User: The target is pyrroline-5-carboxylate reductase from Enterobacteriaceae: MDKKIGFIGCGNMGKAILGGLIASGQVQPGQIWVYTPSPDKVAALRDQYGINAASSAQEVAQIADIVFGAVKPGIMTKSAGRYRLQPE

The starting antibody Fv is: VH: EVQLVESGAEVKKPGSSVKVSCKASGDILSTIALSWVRQAPGQGLEWMGGIFPIIKFANYAQKFQGRVTITADESTSTAYMELSSLRSEDTAVYYCARVLFGDSSSDGYIAALDVWGQGTTVTVSS VL: QSALTQPASVSGSLGQSVTISCTGSSSDIGGYNGVSWYQQHPGKAPNLMIYDTNRASGVSNRFSGSKSGNTASLTISGLQAEDEADYYCSSPGSVLGVVFGGGTKLTVL

Backbone model:
């Protein structure tokens, strides 16, 4: 699979999805860009998983073909889809 | 409101394959994740595998690895589960269900099946 | 270990409360991941009742979920005849995956 995958926000659910995609071998870490408001958290994810650390949500949206995001619609300007993270 | 509608009941011979469809209402398949769960007569629920259609990522329970294939056709808003090399113990009701993800209250995460299809009965007999 | 343990059956009288347990290992339930609960009437698909400590949409406040250590609990108060069903717990497994308990038959006396 050759698509670029973005994460805008990466809580425990996001980390589980990101880690599971990588562990499956179907998605390489270099295909993944992550932004969180905490630079330390993004750096830790890069160090642990080898993903690309983004400096902004806009950078993720510009690079990624598909974006997994927080439950707040409207931060994903290029995504073809999203999945439901939490009810309401 | 999402609805999942599965294909009709099937009677199969041992050694054959079955392909069950799951149509999601409103052409929303690319925005959801789906799981397949089966239930043999009088038995509990058993997770078989799931798919993120938007990225074409499927994952399978170890028990079914090599016999199950889960795919999706976004143009028809339909997912498919195919189980090969059928045996009598594969007689069961097969459900598709939408996966609800989230963070748990306890620093972990949630994966729940919040919308279910009506079930497809597959009977394997000679 | 990926199995969740539930009692095979529980019973309660109309108007009373019952609690159904779901016990796993520390790696399955212990402290972190949310447990979900499903109700299944005979011949019907399961229906999500609880995810972590939240009620699914449309579910009566008579149903509540809790967790302590490696055990999650579903409590049903004010038992009604229609509560007689099978109840399953689940926890997350691999990505997209869930692990189910063996199920509990609730009989309303």
């Amino acid at each position: 699979m050759d698509k670029k995958i973005g994460f805008i926000g990466c809580g425990n659910m996001g980390k589980a999805i990101l880690g599971g995609l990588i562990a499956s071998g179907q998605v390489q870490p270099g295909q993944i860009w992550v932004y969180t408001p905490s630079p330390d958290k993004v750096a830790a994810l890069r160090d642990q998983y080898g993903i690309n650390a983004a400096s902004s949500a806009q950078e993720v949206a510009q690079i990624a073909d598909i974006v997994f995001g927080a439950v707040k619609p409207g931060i994903m300007t290029k995504s073809a889809g999203r999945y439901r993270l939490q009810p309401e | 409101e999402v609805q999942l509608v599965e294909s009709g009941a099937e009677v199969k011979k041992p050694g054959s394959s079955v392909k069950v469809s799951c149509k999601a209402s409103g052409d929303i398949l690319s925005t959801i994740a789906l799981s397949w769960v089966r239930q043999a007569p009088g038995q509990g629920l058993e997770w078989m595998g799931g798919i993120f259609p938007i990225i074409k990522f499927a994952n399978y329970a170890q028990k079914f690895q090599g016999r199950v294939t889960i795919t999706a056709d976004e143009s028809t808003s339909t997912a498919y589960m195919e189980l090969s090399s059928l045996r009598s113990e594969d007689t069961a009701v097969y459900y598709c269900a939408r996966v609800l993800f989230g963070d748990s209250s306890s620093d972990g995460y949630i994966a729940a099946l919040d919308v279910w299809g009506q079930g497809t009965t597959v009977t394997v007999s000679s | 270990q990926s199995a969740l343990t539930q009692p095979a059956s529980v019973s309660g009288s109309l108007g009373q409360s019952v609690t159904i347990s779901c016990t796993g290992s520390s790696s399955d339930i212990g402290g972190y991941n949310g447990v979900s609960w499903y109700q299944q009437h005979p011949g019907k698909a399961p229906n999500l009742m609880i995810y972590d400590t939240n009620r699914a949409s449309g579910v009566s406040n008579r149903f509540s979920g809790s967790k302590s250590g490696n055990t999650a609990s579903l409590t049903i108060s004010g038992l009604q005849a229609e509560d007689e069903a099978d109840y399953y717990c689940s926890s997350p497994g691999s990505v997209l995956g869930v692990v189910f308990g063996g199920g509990t038959k609730l009989t309303v006396l």

Where do they meet?

Advisor: All structures and outcomes here are computed predictions about the interface, not measurements. H: and L: mark the antibody's heavy and light chains, target residues have no prefix, and numbering is sequential along each chain.

CDR-H2 covers a hydrophobic patch that includes Ile5, Leu21, Ile66 and Phe68. CDR-H3 meets the helix bearing Asn12, Met13 and Ala16, while L:Val95 rests on Gly20.

User: With tryptophan in place of H:Tyr109, would the antibody lose grip?

Advisor: No, its predicted grip stays about the same. The larger CDR-H3 ring keeps Asn12 and Ala16 but leaves Met13, while L:Val95 picks up Ile17, possibly an even trade. The starting design remains the baseline, meaning the best so far.

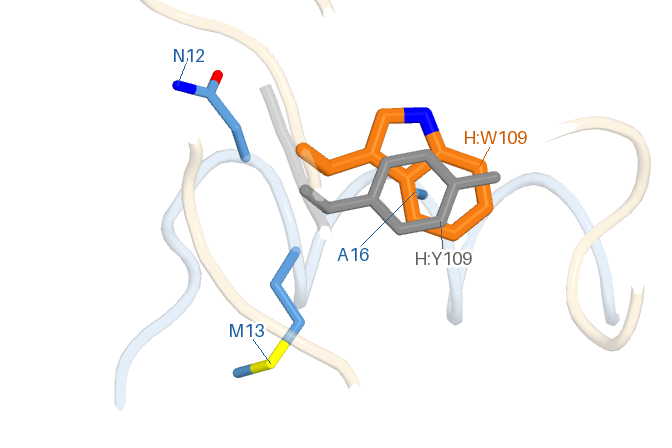
Tryptophan (orange) in place of H:Tyr109 (gray), with target residues Asn12, Met13 and Ala16 (blue). The close-ups each come from a single predicted structure, whose polar contacts are dashed; a bond that most other predictions lack is treated as absent in the text.

User: Does aspartate in place of H:Gly108 lose or gain affinity?

Advisor: It loses predicted affinity, so glycine stays. This CDR-H3 glycine only grazes Asn12, and the variant cannot be placed reliably. The loop may need glycine's flexibility or lack room for a charged side chain.

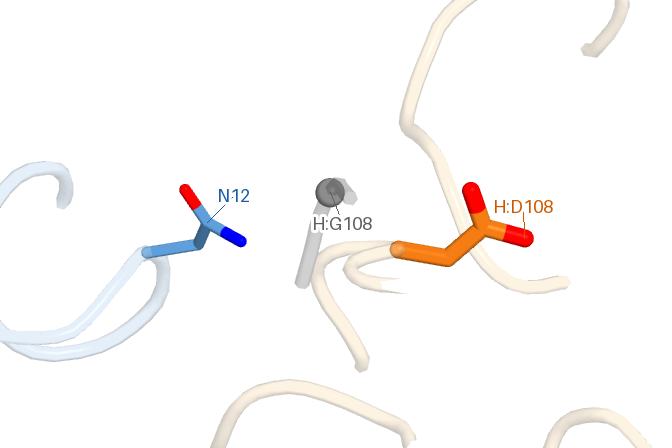
Aspartate in place of H:Gly108, overlaid on the earlier pose, with Asn12.

User: With methionine in place of H:Phe101, does the binder become less sticky?

Advisor: No, it is modelled as about equally sticky. The pose shifts, and methionine keeps this CDR-H3 position's contact with Met13 while adding Ile17. A flexible hydrophobic chain apparently stands in for the ring without advantage, and the baseline holds.

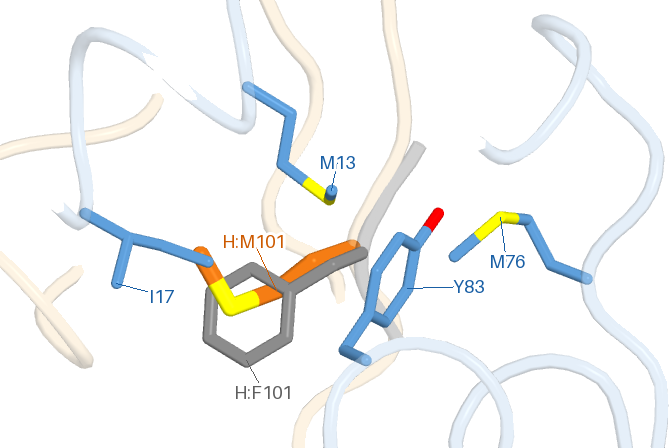
Methionine in place of H:Phe101, with the old binder overlaid on the new pose, alongside Met13 and Ile17.

User: Is binding preserved with proline in place of H:Ile32?

Advisor: Preserved and improved, in the prediction. Neither residue contacts the target steadily from this CDR-H1 position, but the pose shifts. H:Phe52 gains Leu21, H:Ile55 trades Leu21 for Lys3, and H:Asp107 loses a hydrogen bond to Asn12. Proline restricts the backbone, so it may act through loop shape. This mutation joins the baseline.

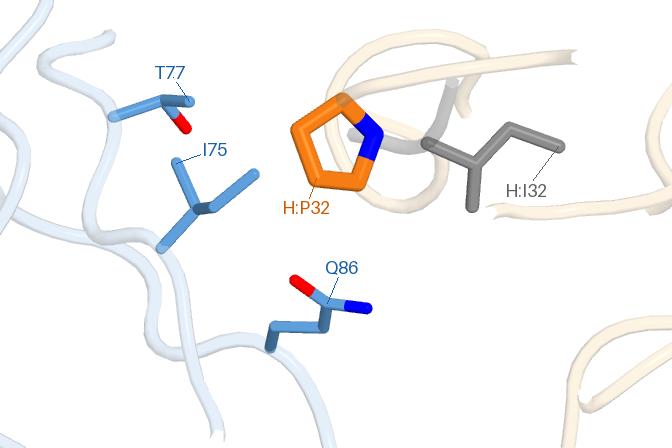
Proline in place of H:Ile32, with Ile75, Thr77 and Gln86.

User: Would leucine in place of H:Ile54 make a stronger or weaker binder?

Advisor: Neither; computed binding is comparable. This CDR-H2 isoleucine only brushes Lys3, Asp65 and Ile66 in the baseline, and leucine brushes just Lys3. Such light contact probably leaves little to lose. Isoleucine stays.

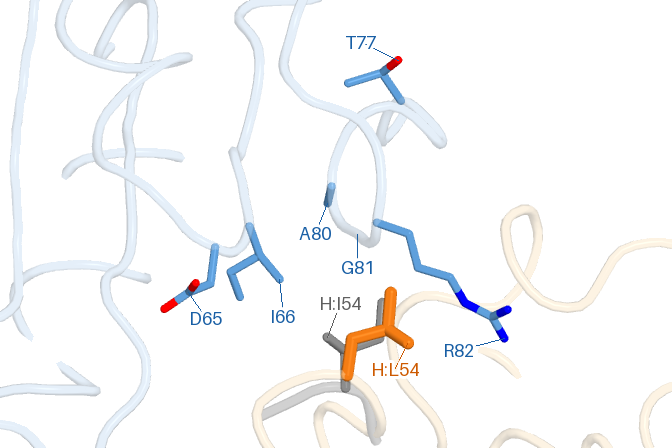
Leucine in place of H:Ile54, with Asp65, Ile66 and Thr77.

User: Should I expect tryptophan in place of H:Ser30 to leave binding intact or change it?

Advisor: Expect it to stay intact. Neither side chain finds a lasting partner from this CDR-H1 position. H:Ile54 gains contact with Asp65 without evident benefit, and serine is kept.

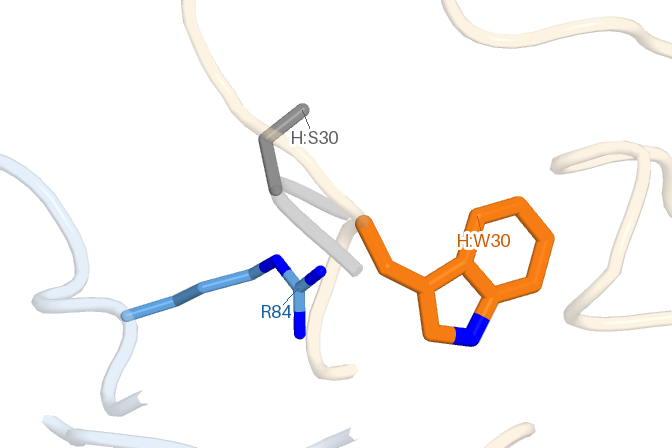
Tryptophan in place of H:Ser30, with Arg84.

User: With leucine in place of H:Pro32, would the antibody lose grip?

Advisor: Yes, its predicted grip loosens. Leucine also lacks a steady contact, but the pose moves again: H:Phe52 loses Leu21, H:Ile55 returns from Lys3 to Leu21, and H:Asp107 loses a backbone hydrogen bond to Asn12. This partial reversal of the earlier rearrangement supports a shaping role for proline, which stays.

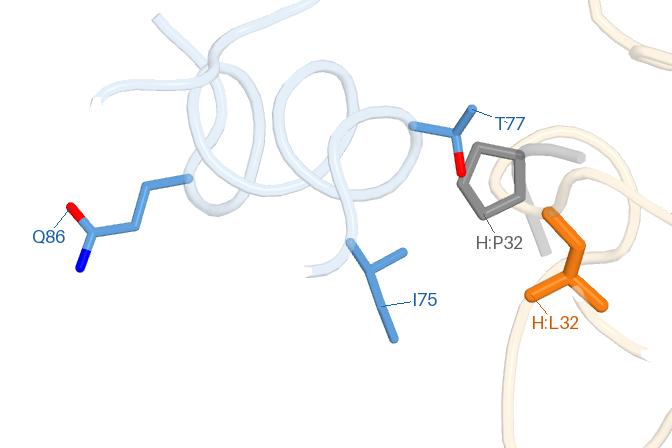
Leucine in place of H:Pro32, with Ile75, Thr77 and Gln86.

User: Does glutamate in place of H:Ile55 lose or gain affinity?

Advisor: It loses a great deal of predicted affinity. This CDR-H2 isoleucine nestles against Met1, Lys3, Ile5 and Ile66, whereas the variant has no dependable pose. Burying a charge among mostly hydrophobic neighbours is probably costly, even with a lysine nearby. The baseline stands.

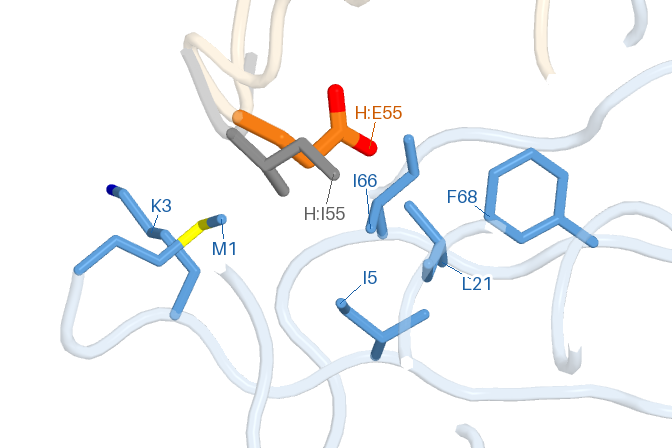
Glutamate in place of H:Ile55, overlaid on the earlier pose, with Met1, Lys3, Ile5 and Ile66.

User: With alanine in place of H:Asp27, does the binder become less sticky?

Advisor: No, it is predicted to be about as sticky. Neither residue holds a steady target contact from this CDR-H1 position at this step, which may explain why removing the charge matters little. Aspartate remains.

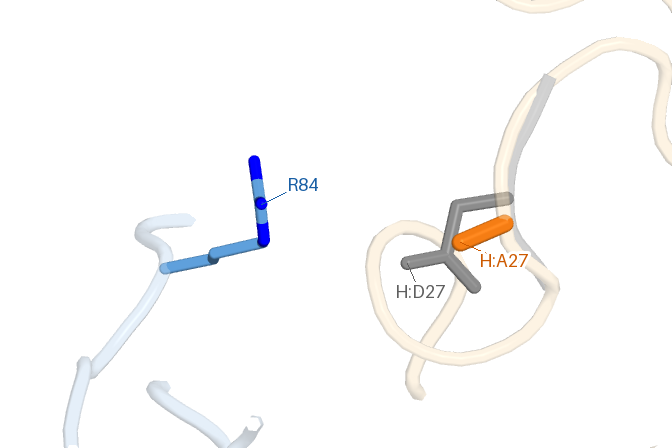
Alanine in place of H:Asp27, with Arg84.

User: Is binding preserved with tyrosine in place of H:Phe52?

Advisor: No, predicted binding is sharply reduced. The CDR-H2 phenylalanine lies against Leu21 and Phe68, while the variant's placement is uncertain. Tyrosine adds only a hydroxyl, suggesting that this hydrophobic spot offers it no room or no hydrogen-bond partner. Phenylalanine stays.

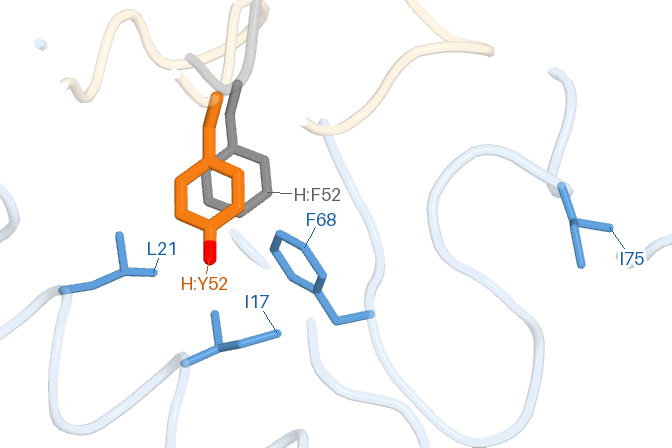
Tyrosine in place of H:Phe52, with Ile17, Leu21, Phe68 and Ile75.

User: Would tyrosine in place of H:Ile55 make a stronger or weaker binder?

Advisor: Much weaker, by prediction. Isoleucine's fit against Met1, Lys3, Ile5 and Ile66 gives way to no trustworthy arrangement. Together with the glutamate result, this suggests a need for a compact, nonpolar side chain. The mutation is dropped.

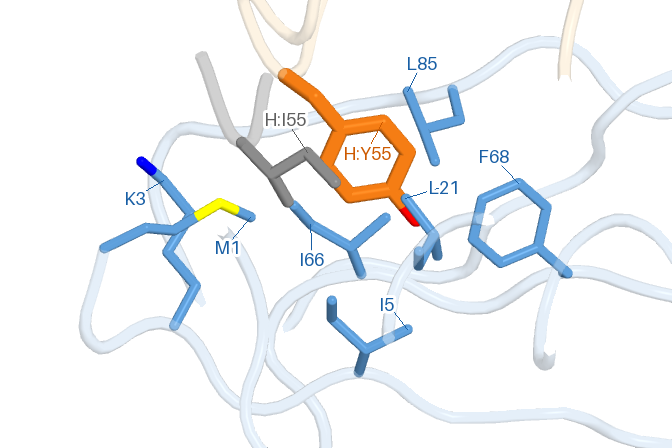
Tyrosine in place of H:Ile55, with Met1, Lys3, Ile5 and Ile66.

User: Should I expect threonine in place of H:Ala58 to leave binding intact or change it?

Advisor: Expect a change for the better. Both residues hydrogen-bond to Gln26 through their CDR-H2 backbone, so the contacts do not explain the gain. Threonine joins H:Pro32 in the baseline.

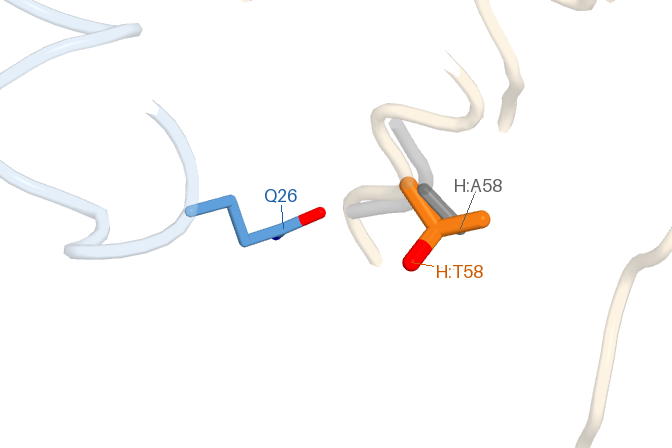
Threonine in place of H:Ala58, with Gln26.

User: With serine in place of H:Leu29, would the antibody lose grip?

Advisor: No, its modelled grip is about the same. This CDR-H1 position keeps its backbone hydrogen bond to Thr77. Serine hydrogen-bonds to Arg84 where leucine leans against it, so one interaction may offset the other. Leucine is retained.

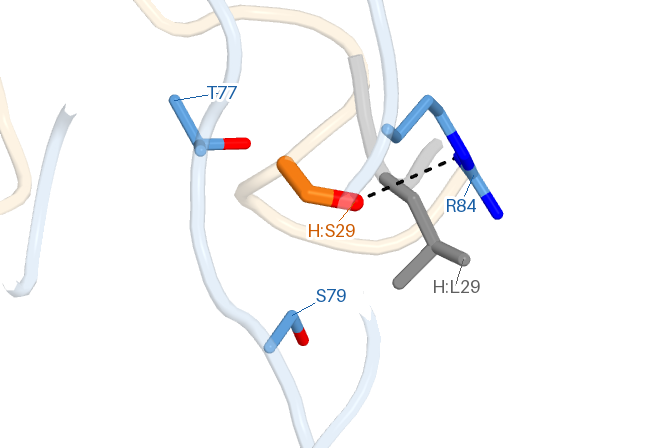
Serine in place of H:Leu29, with Thr77, Ser79 and Arg84.

User: Does tyrosine in place of H:Phe101 lose or gain affinity?

Advisor: It gains predicted affinity. In the current baseline, phenylalanine touches Met13, Ile17 and Ile75. Tyrosine keeps the first two and adds a backbone-to-backbone hydrogen bond with Gly74, while H:Tyr109 gains contact with Asn12. That bond does not involve the hydroxyl, so tyrosine may help by seating the loop differently. It enters the baseline.

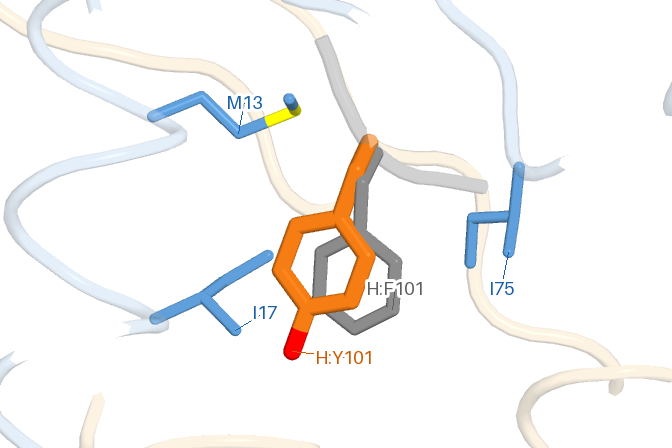
Tyrosine in place of H:Phe101, with Met13, Ile17 and Ile75.

User: With alanine in place of H:Phe57, does the binder become less sticky?

Advisor: Yes, it is predicted to be less sticky. The CDR-H2 ring spans Leu21, Ser24 and Gln26, whereas alanine reaches only Gln26. H:Ile55 gains Leu21 and H:Thr58 adds a hydrogen bond to Gln26, apparently too little to replace the ring's packing. Phenylalanine stays.

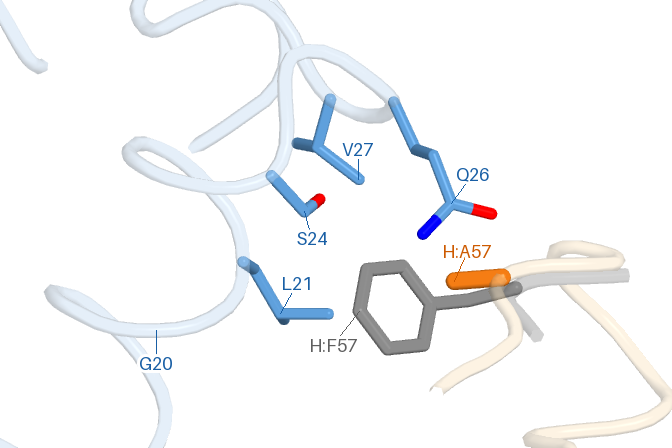
Alanine in place of H:Phe57, with Leu21, Ser24 and Gln26.

User: Which design is best overall?

Advisor: The one carrying H:Pro32, H:Thr58 and H:Tyr101, which is predicted to bind far better than the start and has a confidently modelled interface.

Its sequence is: VH: EVQLVESGAEVKKPGSSVKVSCKASGDILSTPALSWVRQAPGQGLEWMGGIFPIIKFTNYAQKFQGRVTITADESTSTAYMELSSLRSEDTAVYYCARVLYGDSSSDGYIAALDVWGQGTTVTVSS VL: QSALTQPASVSGSLGQSVTISCTGSSSDIGGYNGVSWYQQHPGKAPNLMIYDTNRASGVSNRFSGSKSGNTASLTISGLQAEDEADYYCSSPGSVLGVVFGGGTKLTVL

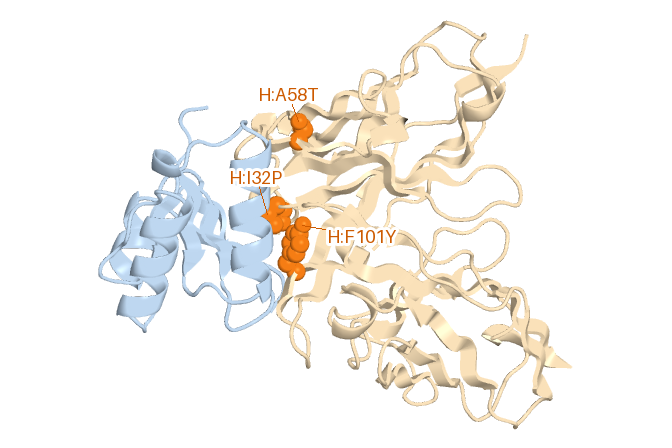
The final complex, with the target pale blue, the binder pale orange and the side chains that differ from the start as orange spheres.

User: What does this target want from a binder?

Advisor: The predictions favor a nonpolar CDR-H2 face: H:Phe52 against Leu21 and Phe68, compact H:Ile55 against Lys3 and Ile5, and the broad ring of H:Phe57 across Leu21, Ser24 and Gln26. Beside them, H:Thr58 is preferred over alanine, for unclear reasons.

In CDR-H3, they favor H:Tyr101 on Met13 and Ile17, with its backbone bonded to Gly74. In CDR-H1, they favor rigid H:Pro32, which rests on Ile75 and Gln86 in the final model. Heavy-chain positions 27, 29, 30, 54 and 109 each tolerate the one mutation tried, without clear gain.

The changes to avoid, by these predictions, are above all a hydroxyl on H:Phe52 and charge or a bulky polar ring at H:Ile55. Smaller penalties come with trimming H:Phe57 to alanine, leucine in place of H:Pro32, and aspartate in place of H:Gly108.